Student: The target is an outer membrane protein beta-barrel family protein from Aquimarina.

Target sequence: MHAQQERPTDSLGPRVTTSGAKYTDDSSHDFNANFEVNYRVNSNLFFQIRGYRDKNASQDLFGGSFFAKKYVTKRFYMYSGLSAEFMGGVFPDESISVKLSQFNMANGMGYDLNKNFTIEVENLINVKQNFGGFSNQNDFSVRGKFKF

Starting minibinder: MSLEAALNETQILNRADARRIIKELIEEMLEIARGEGSSEEELIRAYREAERFLSRSLNPDADPDEPVRVRHHIYFDRPAN

A model of the two together, with the target as the first chain:
Amino acid sequence: MHAQQERPTDSLGPRVTTSGAKYTDDSSHDFNANFEVNYRVNSNLFFQIRGYRDKNASQDLFGGSFFAKKYVTKRFYMYSGLSAEFMGGVFPDESISVKLSQFNMANGMGYDLNKNFTIEVENLINVKQNFGGFSNQNDFSVRGKFKF
Amino acid sequence: MSLEAALNETQILNRADARRIIKELIEEMLEIARGEGSSEEELIRAYREAERFLSRSLNPDADPDEPVRVRHHIYFDRPAN
Repeated sequence: MHAQQERPTDSLGPRVTTSGAKYTDDSSHDFNANFEVNYRVNSNLFFQIRGYRDKNASQDLFGGSFFAKKYVTKRFYMYSGLSAEFMGGVFPDESISVKLSQFNMANGMGYDLNKNFTIEVENLINVKQNFGGFSNQNDFSVRGKFKF
Repeated sequence: MSLEAALNETQILNRADARRIIKELIEEMLEIARGEGSSEEELIRAYREAERFLSRSLNPDADPDEPVRVRHHIYFDRPAN
């Protein structure tokens, strides 16, 4: 690592950070939102809560995750934790209901290319034996995150 | 910049192809880190952690034809503080 320990830019930075974005499209009735709350435990370890909602014409999905995130280098980190995804809808009795779609173990890694852009690779492993959910057992996400 | 940039593109791959593609992506990220001046010790640690990640998530001894879903996302975040 060539990070200069004598020049930590923020002396560890704030203890808690938050971020999020929301997008709606009136013509398609799409709704996408996400948020992230980070708690810094020490210089390379964070606890993190994420949430999202992805709604389009065919589905309304939302979920949350709780992670431990640890930097292995100055810019490269690993994270793991638990993730739950729920499906919303109007059922035949016209009730609005929320059903657990998946409960997963999540593992991932990320690389901070710069202060404004991070790439993550995340794996979700379905833990259906313990919680009764059904889905594909192995999902990956490749995620680019732009911060402003 | 478009607020519609939360793209969702999904591939269904078999386990063997998914492992290969994800490994290639991680190696590209680590080669970028080398070009940006990461030390050899840092890179060795990162490669070790990446191999652990691949072994846990895409076990090479498991069914190579198992379907694996790979989703591609781009998000735009704003500090909410």

Tutor: All structures and outcomes here are computed predictions rather than measurements.

Student: In the binder, Glu4 grazes target Tyr23, Ile22 in helix 1 rests on target Phe140, and Glu66 brushes target Gln137 and Asn138. Is E4K+I22P+E66R worse at binding than the start?

Tutor: Yes, it is predicted to be far worse, with no reliable placement on the target. Proline may disrupt the helix, though its effect isn't isolated. The start remains the incumbent, the best design so far.

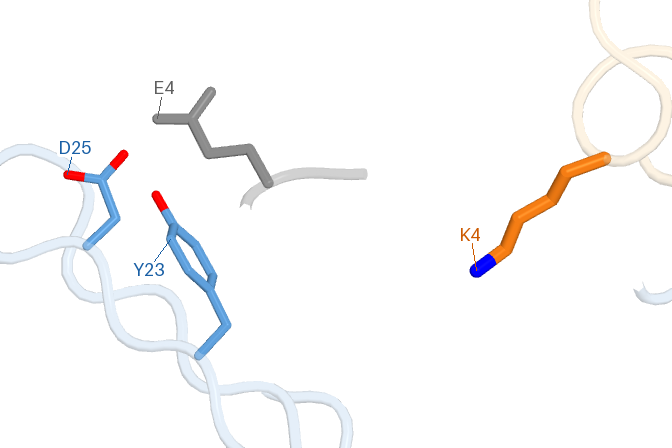
E4K on the earlier pose near target Tyr23 and Asp25, with the old side chain gray, the new one orange and target residues blue. Throughout, dashed lines are the polar contacts of just the one model drawn; the text goes by what most predictions agree on, which may be fewer bonds.

Student: Glu49 in helix 2 touches target Val72 and Met78, and loop residue Leu58 touches target Phe140. Evaluate E49R+L58V: better binder, worse, or equivalent?

Tutor: A worse binder, in the prediction, and its position is uncertain. Either the charge reversal or valine's shorter reach toward Phe140 could be responsible.

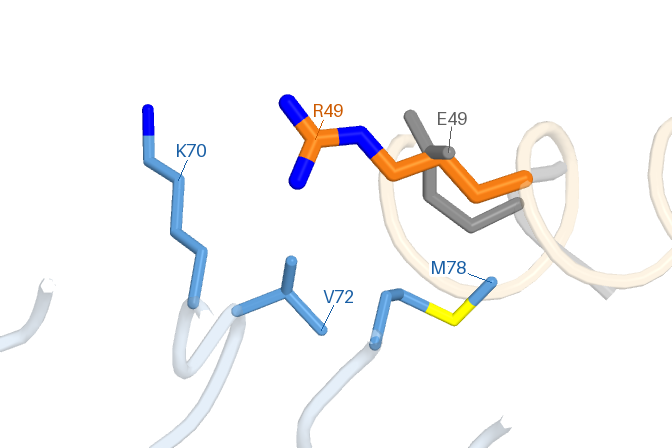
E49R beside target Lys70, Val72 and Met78.

Student: The binder's Met1 has no stable contact. Is M1K a good or bad idea for binding?

Tutor: Neither, really. Predicted binding holds steady. Lysine only skims target Tyr23, probably too lightly to matter.

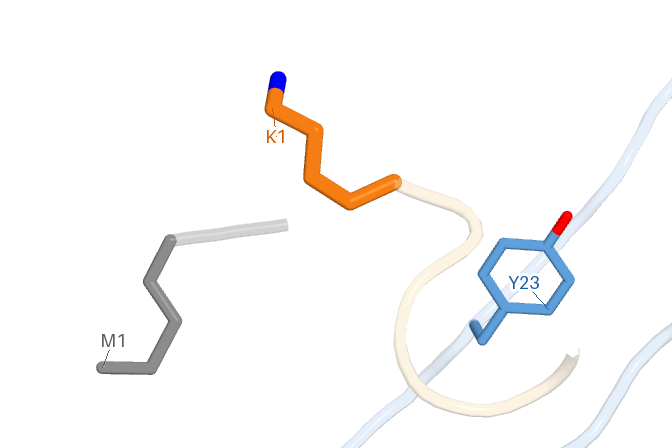
M1K near target Tyr23, with the old binder laid onto the new pose.

Student: Leu3 grazes target Tyr23, and binder Glu36 grazes target Arg75 and Tyr111. Phe53 in helix 2 nestles among target Asn107, Met109, Val121, Asn123 and Phe140. Does L3I+E36K+F53A strengthen the binder's hold?

Tutor: No, modelled binding gets far weaker, and no convincing complex forms. I suspect the missing Phe53 ring, since alanine cannot cover that largely hydrophobic patch, but the other substitutions may contribute.

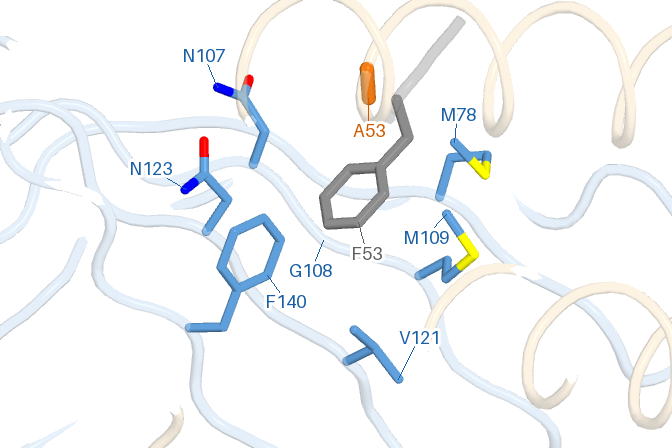
F53A among target Asn107, Met109, Val121, Asn123 and Phe140.

Student: His72, in the binder's strand 2, lies against target Val142. What verdict would you give H72Y?

Tutor: Favourable; predicted binding goes up, and this becomes the incumbent. Tyr72 touches the same valine, so no new partner explains the gain. Its larger ring may cover that hydrophobic side chain better.

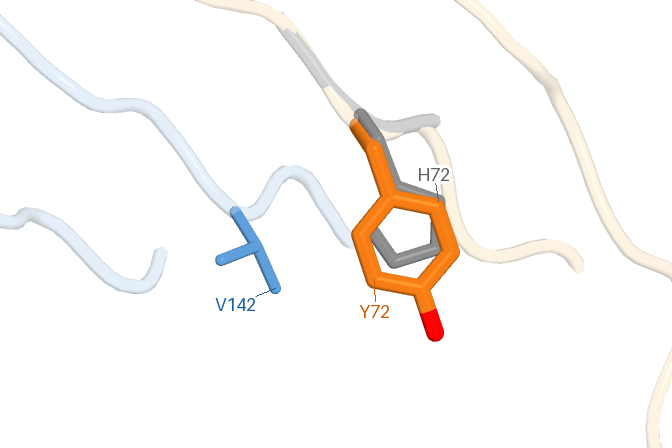
H72Y against target Val142.

Student: Ile32 in helix 1 touches target Tyr111 and Leu113, while His73 in strand 2 pairs its backbone with target Val142 and Gly144. Would you tag I32M+H73E better, worse or tie?

Tutor: Better, by prediction, so both carry forward. Met32 keeps both neighbours and adds a backbone hydrogen bond to Tyr111. Glu73 keeps the pairing and forms a salt bridge with target Arg143. Complementing that positive charge plausibly helps, though either substitution could supply the gain.

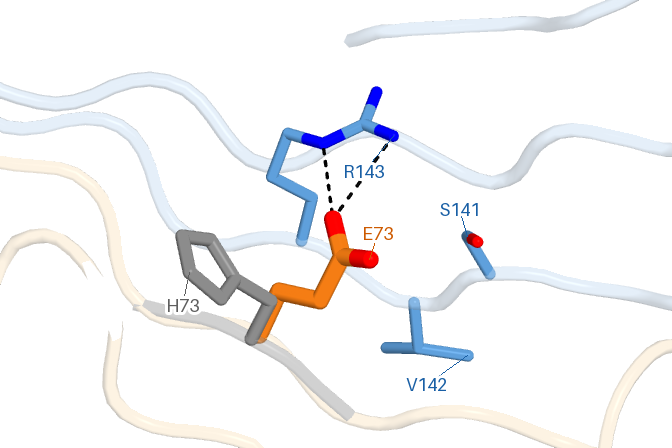
H73E alongside target Ser141, Val142 and Arg143.

Student: Glu42 in helix 2 leans on target Thr73. Is E42Q worse at binding than the incumbent?

Tutor: No, they're predicted to be comparable, so the incumbent stays. Glutamine still meets Thr73, suggesting that this contact needs no charge.

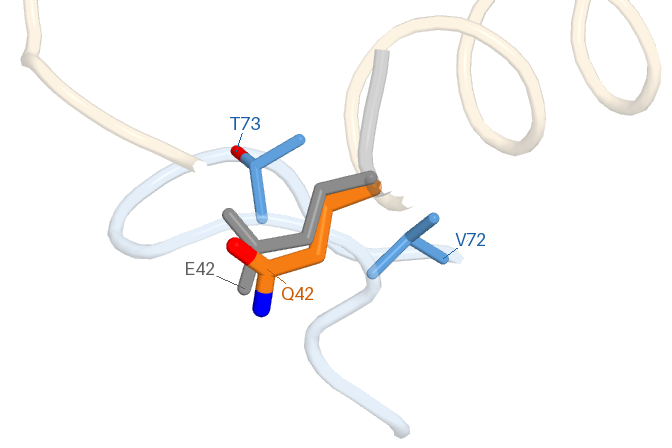
E42Q near target Val72 and Thr73.

Student: Pro67 in strand 2 has no lasting contact with the target. Is P67L better, worse or equivalent?

Tutor: Equivalent in computed binding. Leucine finds no steady partner either, so its hydrophobic surface apparently goes unused.

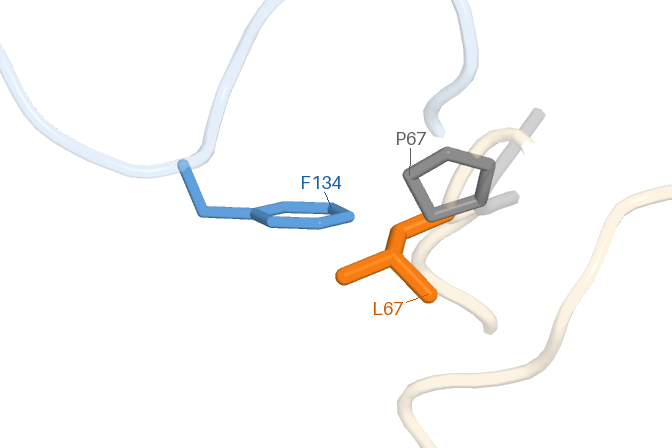
P67L with target Phe134.

Student: Binder Met32 and Glu36 both hydrogen-bond to target Tyr111, and binder Phe76 in strand 2 touches target Phe146 and Phe148. M32V+E36A+F76L: good idea or bad?

Tutor: Bad idea; predicted binding drops. Val32 retains only target Leu113, and Ala36 just grazes target Arg75. Leu76 keeps both aromatic partners, so losing the bonds to Tyr111 seems the likelier cause.

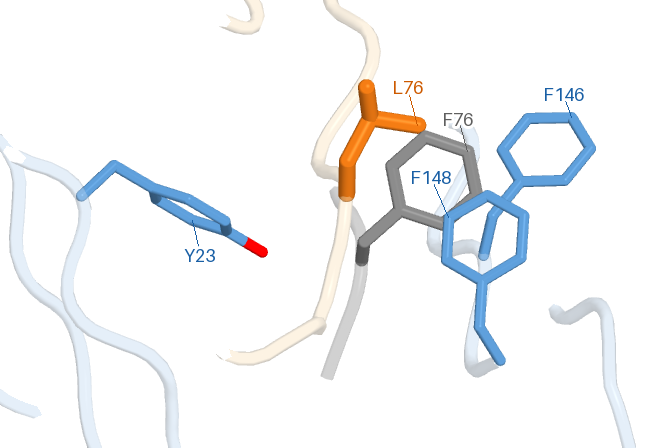
F76L near target Tyr23, Phe146 and Phe148.

Student: Val70 in strand 2 sits against target Phe140. Does V70A strengthen the hold?

Tutor: No, expected binding stays roughly where it is. Alanine hardly reaches Phe140, which suggests that valine's packing there is dispensable.

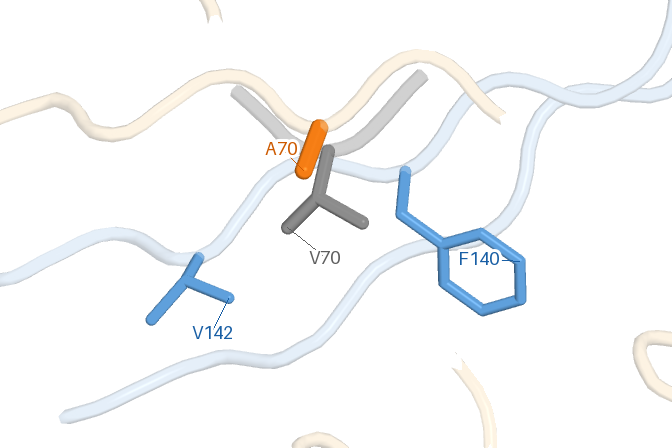
V70A beside target Phe140 and Val142.

Student: Binder Phe76 touches target Phe146 and Phe148. In the following loop, Arg78 pairs with target Gly20 and touches Phe148, while Ala80 skims target Thr18. Your verdict on F76L+R78V+A80H?

Tutor: Neutral; modelled binding is flat. Leu76 keeps its partners, Val78 trades its contacts for target Ala21, and His80 brushes target Ser19 and Gly20. This tail appears adaptable.

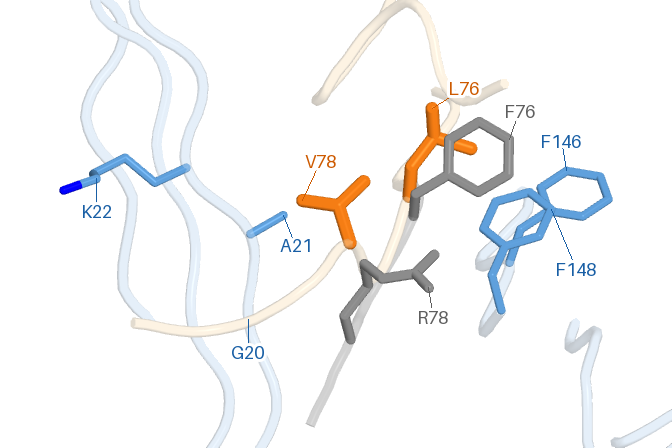
F76L and R78V near target Gly20, Ala21, Phe146 and Phe148.

Student: Binder Ala6 and Asn8 lack stable contacts. Loop residue Asp77 pairs with target Phe146 and Phe148 but lies near target Glu36, another negative charge. Tag A6P+N8K+D77L: better, worse or tie?

Tutor: Better, as computed, and it becomes the incumbent. The binder shifts. Pro6 meets target Tyr23 and Asn32, while Lys8 hydrogen-bonds to target Asn34 and forms a salt bridge with target Asp54. Leu77 stays paired with Phe146 and settles against target Ser19, Asn34, Phe35, Glu36 and Lys145. Relieved repulsion and the new contacts could all contribute.

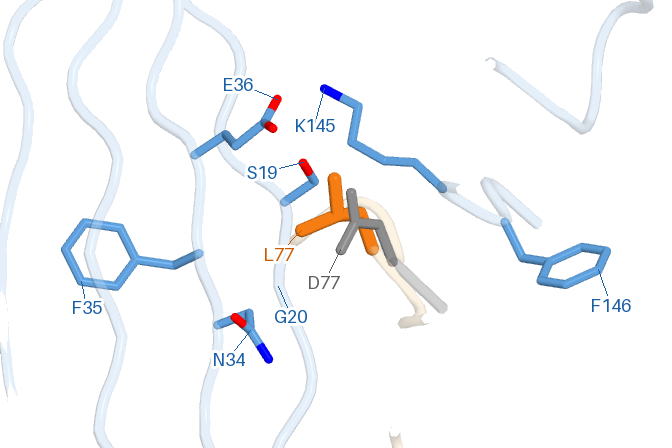
D77L among target Ser19, Asn34, Phe35, Glu36 and Lys145.

Student: Along strand 2, Arg71 forms a salt bridge with target Asp139, Tyr75 touches target Asn34, Arg143 and Lys145, and Phe76 has its usual aromatic partners. Is R71K+Y75L+F76L worse than the incumbent?

Tutor: No, the predictions are comparable. The pose moves, Lys71 lacks the bridge, Leu75 rests only against Arg143, and Leu76 adds target Ala21. Backbone pairing survives at 71 and 75, which may explain the tolerance.

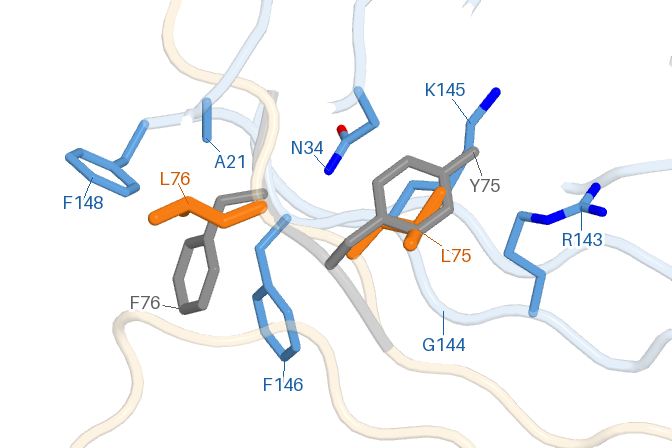
Y75L and F76L near target Ala21, Arg143, Phe146 and Phe148.

Student: Leu30 in helix 1 touches target Leu113 and Ile119, and loop residue Glu66 grazes target Asn136. How do you evaluate L30I+E66T?

Tutor: Equivalent, by prediction. Ile30 only skims Ile119, while Thr66 meets target Gln137. Small losses and gains may cancel.

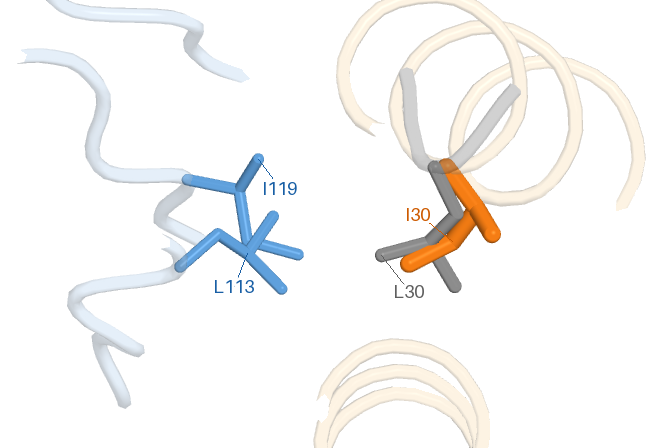
L30I beside target Leu113 and Ile119.

Student: Binder Glu49 now touches target Phe76. Arg69 in strand 2 pairs with target Asn138 and Phe140 and forms a salt bridge with target Asp139. Is E49L+R69P a good or bad idea?

Tutor: Neither; expected binding holds steady. In a shifted pose, Leu49 meets target Val72 and Met78. Pro69 loses the bridge but makes backbone bonds with Asp139 and Phe140, apparently preserving enough pairing.

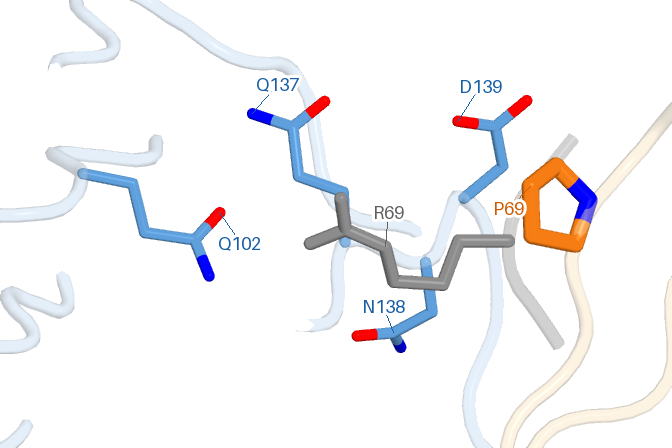
R69P near target Gln137, Asn138 and Asp139.

Student: In helix 1, Ile22 touches target Phe140 and Leu25 touches target Val142. Binder Phe76 rests on target Phe146 and Phe148. Does I22M+L25S+F76I strengthen binding?

Tutor: No, predicted binding is about level. Met22 adds target Val121, which Ser25 scarcely reaches, and Ile76 switches to target Ala21. Flexible methionine may compensate for the lost packing.

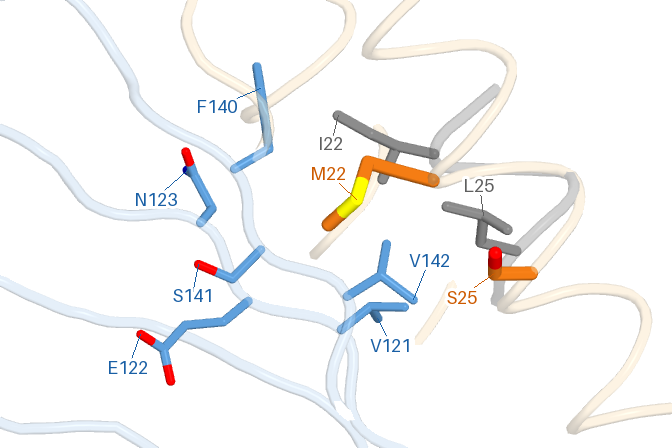
I22M and L25S near target Val121, Phe140 and Val142, with the old binder laid onto the new pose.

Student: In helix 2, Leu43 grazes target Leu113, and Phe53 covers the patch around target Met109 and Val121. Binder Arg71 bridges to target Asp139. What verdict for L43I+F53L+R71L?

Tutor: Unfavourable; computed binding falls sharply, with no dependable placement. The Arg71 bridge already looks expendable, so suspicion again falls on losing Phe53's broad ring, though no design isolates that.

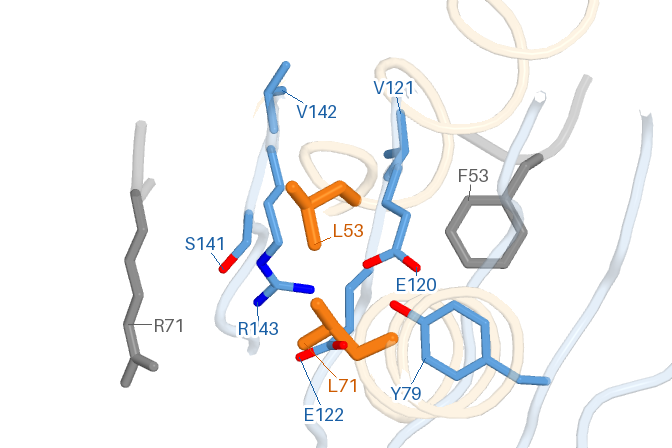
F53L and R71L laid onto the earlier pose near target Val121, Glu122, Ser141 and Arg143.

Student: Binder Ala5 touches target Tyr23, Arg15 skims target Asn138, and Leu77 nestles by target Asn34, Phe35 and Glu36. Tag A5S+R15Q+L77E: better, worse or tie?

Tutor: Worse, as modelled. Ser5 keeps Tyr23, and Gln15 has no stable partner. The binder shifts, and Glu77 leaves those three residues, hydrogen-bonding to target Ser19. Renewed repulsion from target Glu36 is a plausible cause.

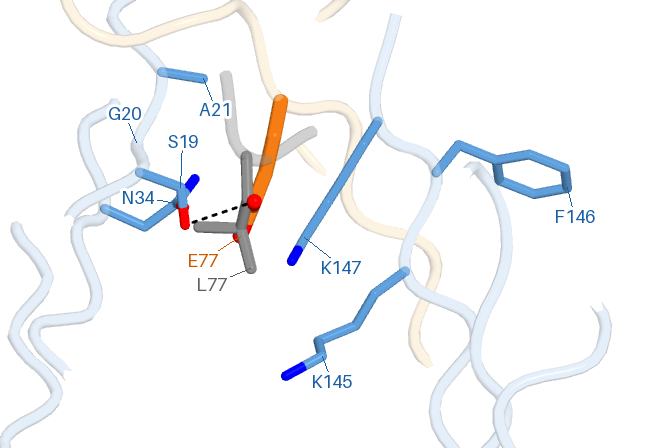
L77E near target Ser19, Gly20, Phe146 and Lys147.

Student: Binder Phe76 still touches target Phe146 and Phe148. Is F76L alone worse than the incumbent?

Tutor: No, predicted binding is comparable. Leucine keeps both partners and adds target Ala21, so an aromatic ring seems unnecessary here.

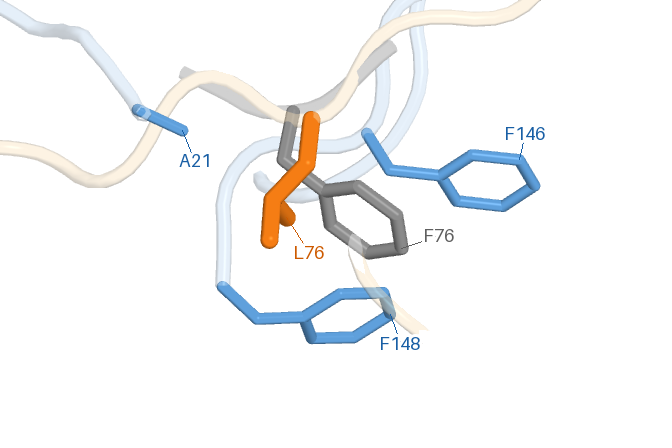
F76L against target Ala21, Phe146 and Phe148.

Student: Which design comes out best overall?

Tutor: The incumbent, carrying A6P+N8K+I32M+H72Y+H73E+D77L. It is predicted to bind far better than the start, with a confidently modelled interface.

Final sequence: MSLEAPLKETQILNRADARRIIKELIEEMLEMARGEGSSEEELIRAYREAERFLSRSLNPDADPDEPVRVRYEIYFLRPAN

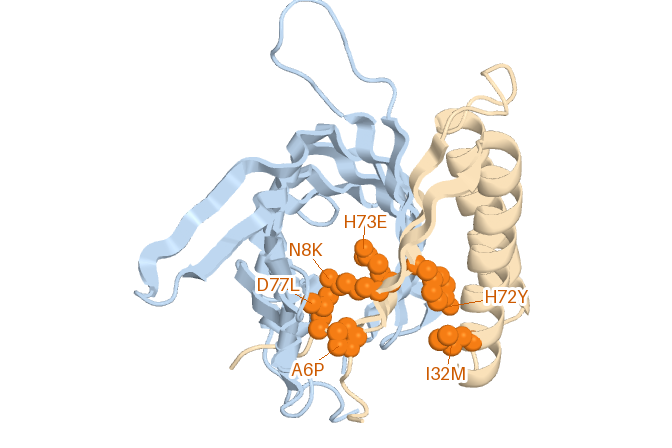
The whole final complex, with the target pale blue, the binder pale orange and side chains that differ from the start as orange spheres.

Student: What does this target want from a binder?

Tutor: The predictions favour a binder strand, residues 69 to 77, pairing its backbone with target Asn138 through Phe146. Tyrosine suits position 72, over target Val142, while positions 69, 70, 71, 75 and 76 tolerate some change. On the helices, they favour keeping aromatic Phe53 against target Met109 and Val121.

They also favour a group of residues whose individual contributions remain unresolved: proline at 6, a positive charge at 8 facing target Asp54, methionine at 32, a negative charge at 73 facing target Arg143, and hydrophobic leucine at 77.

The designs predicted to bind worse all combine substitutions, but they suggest avoiding a smaller residue at 53, proline at 22, an acid at 77, Arg49 with Val58, and shortening 32 and 36 together.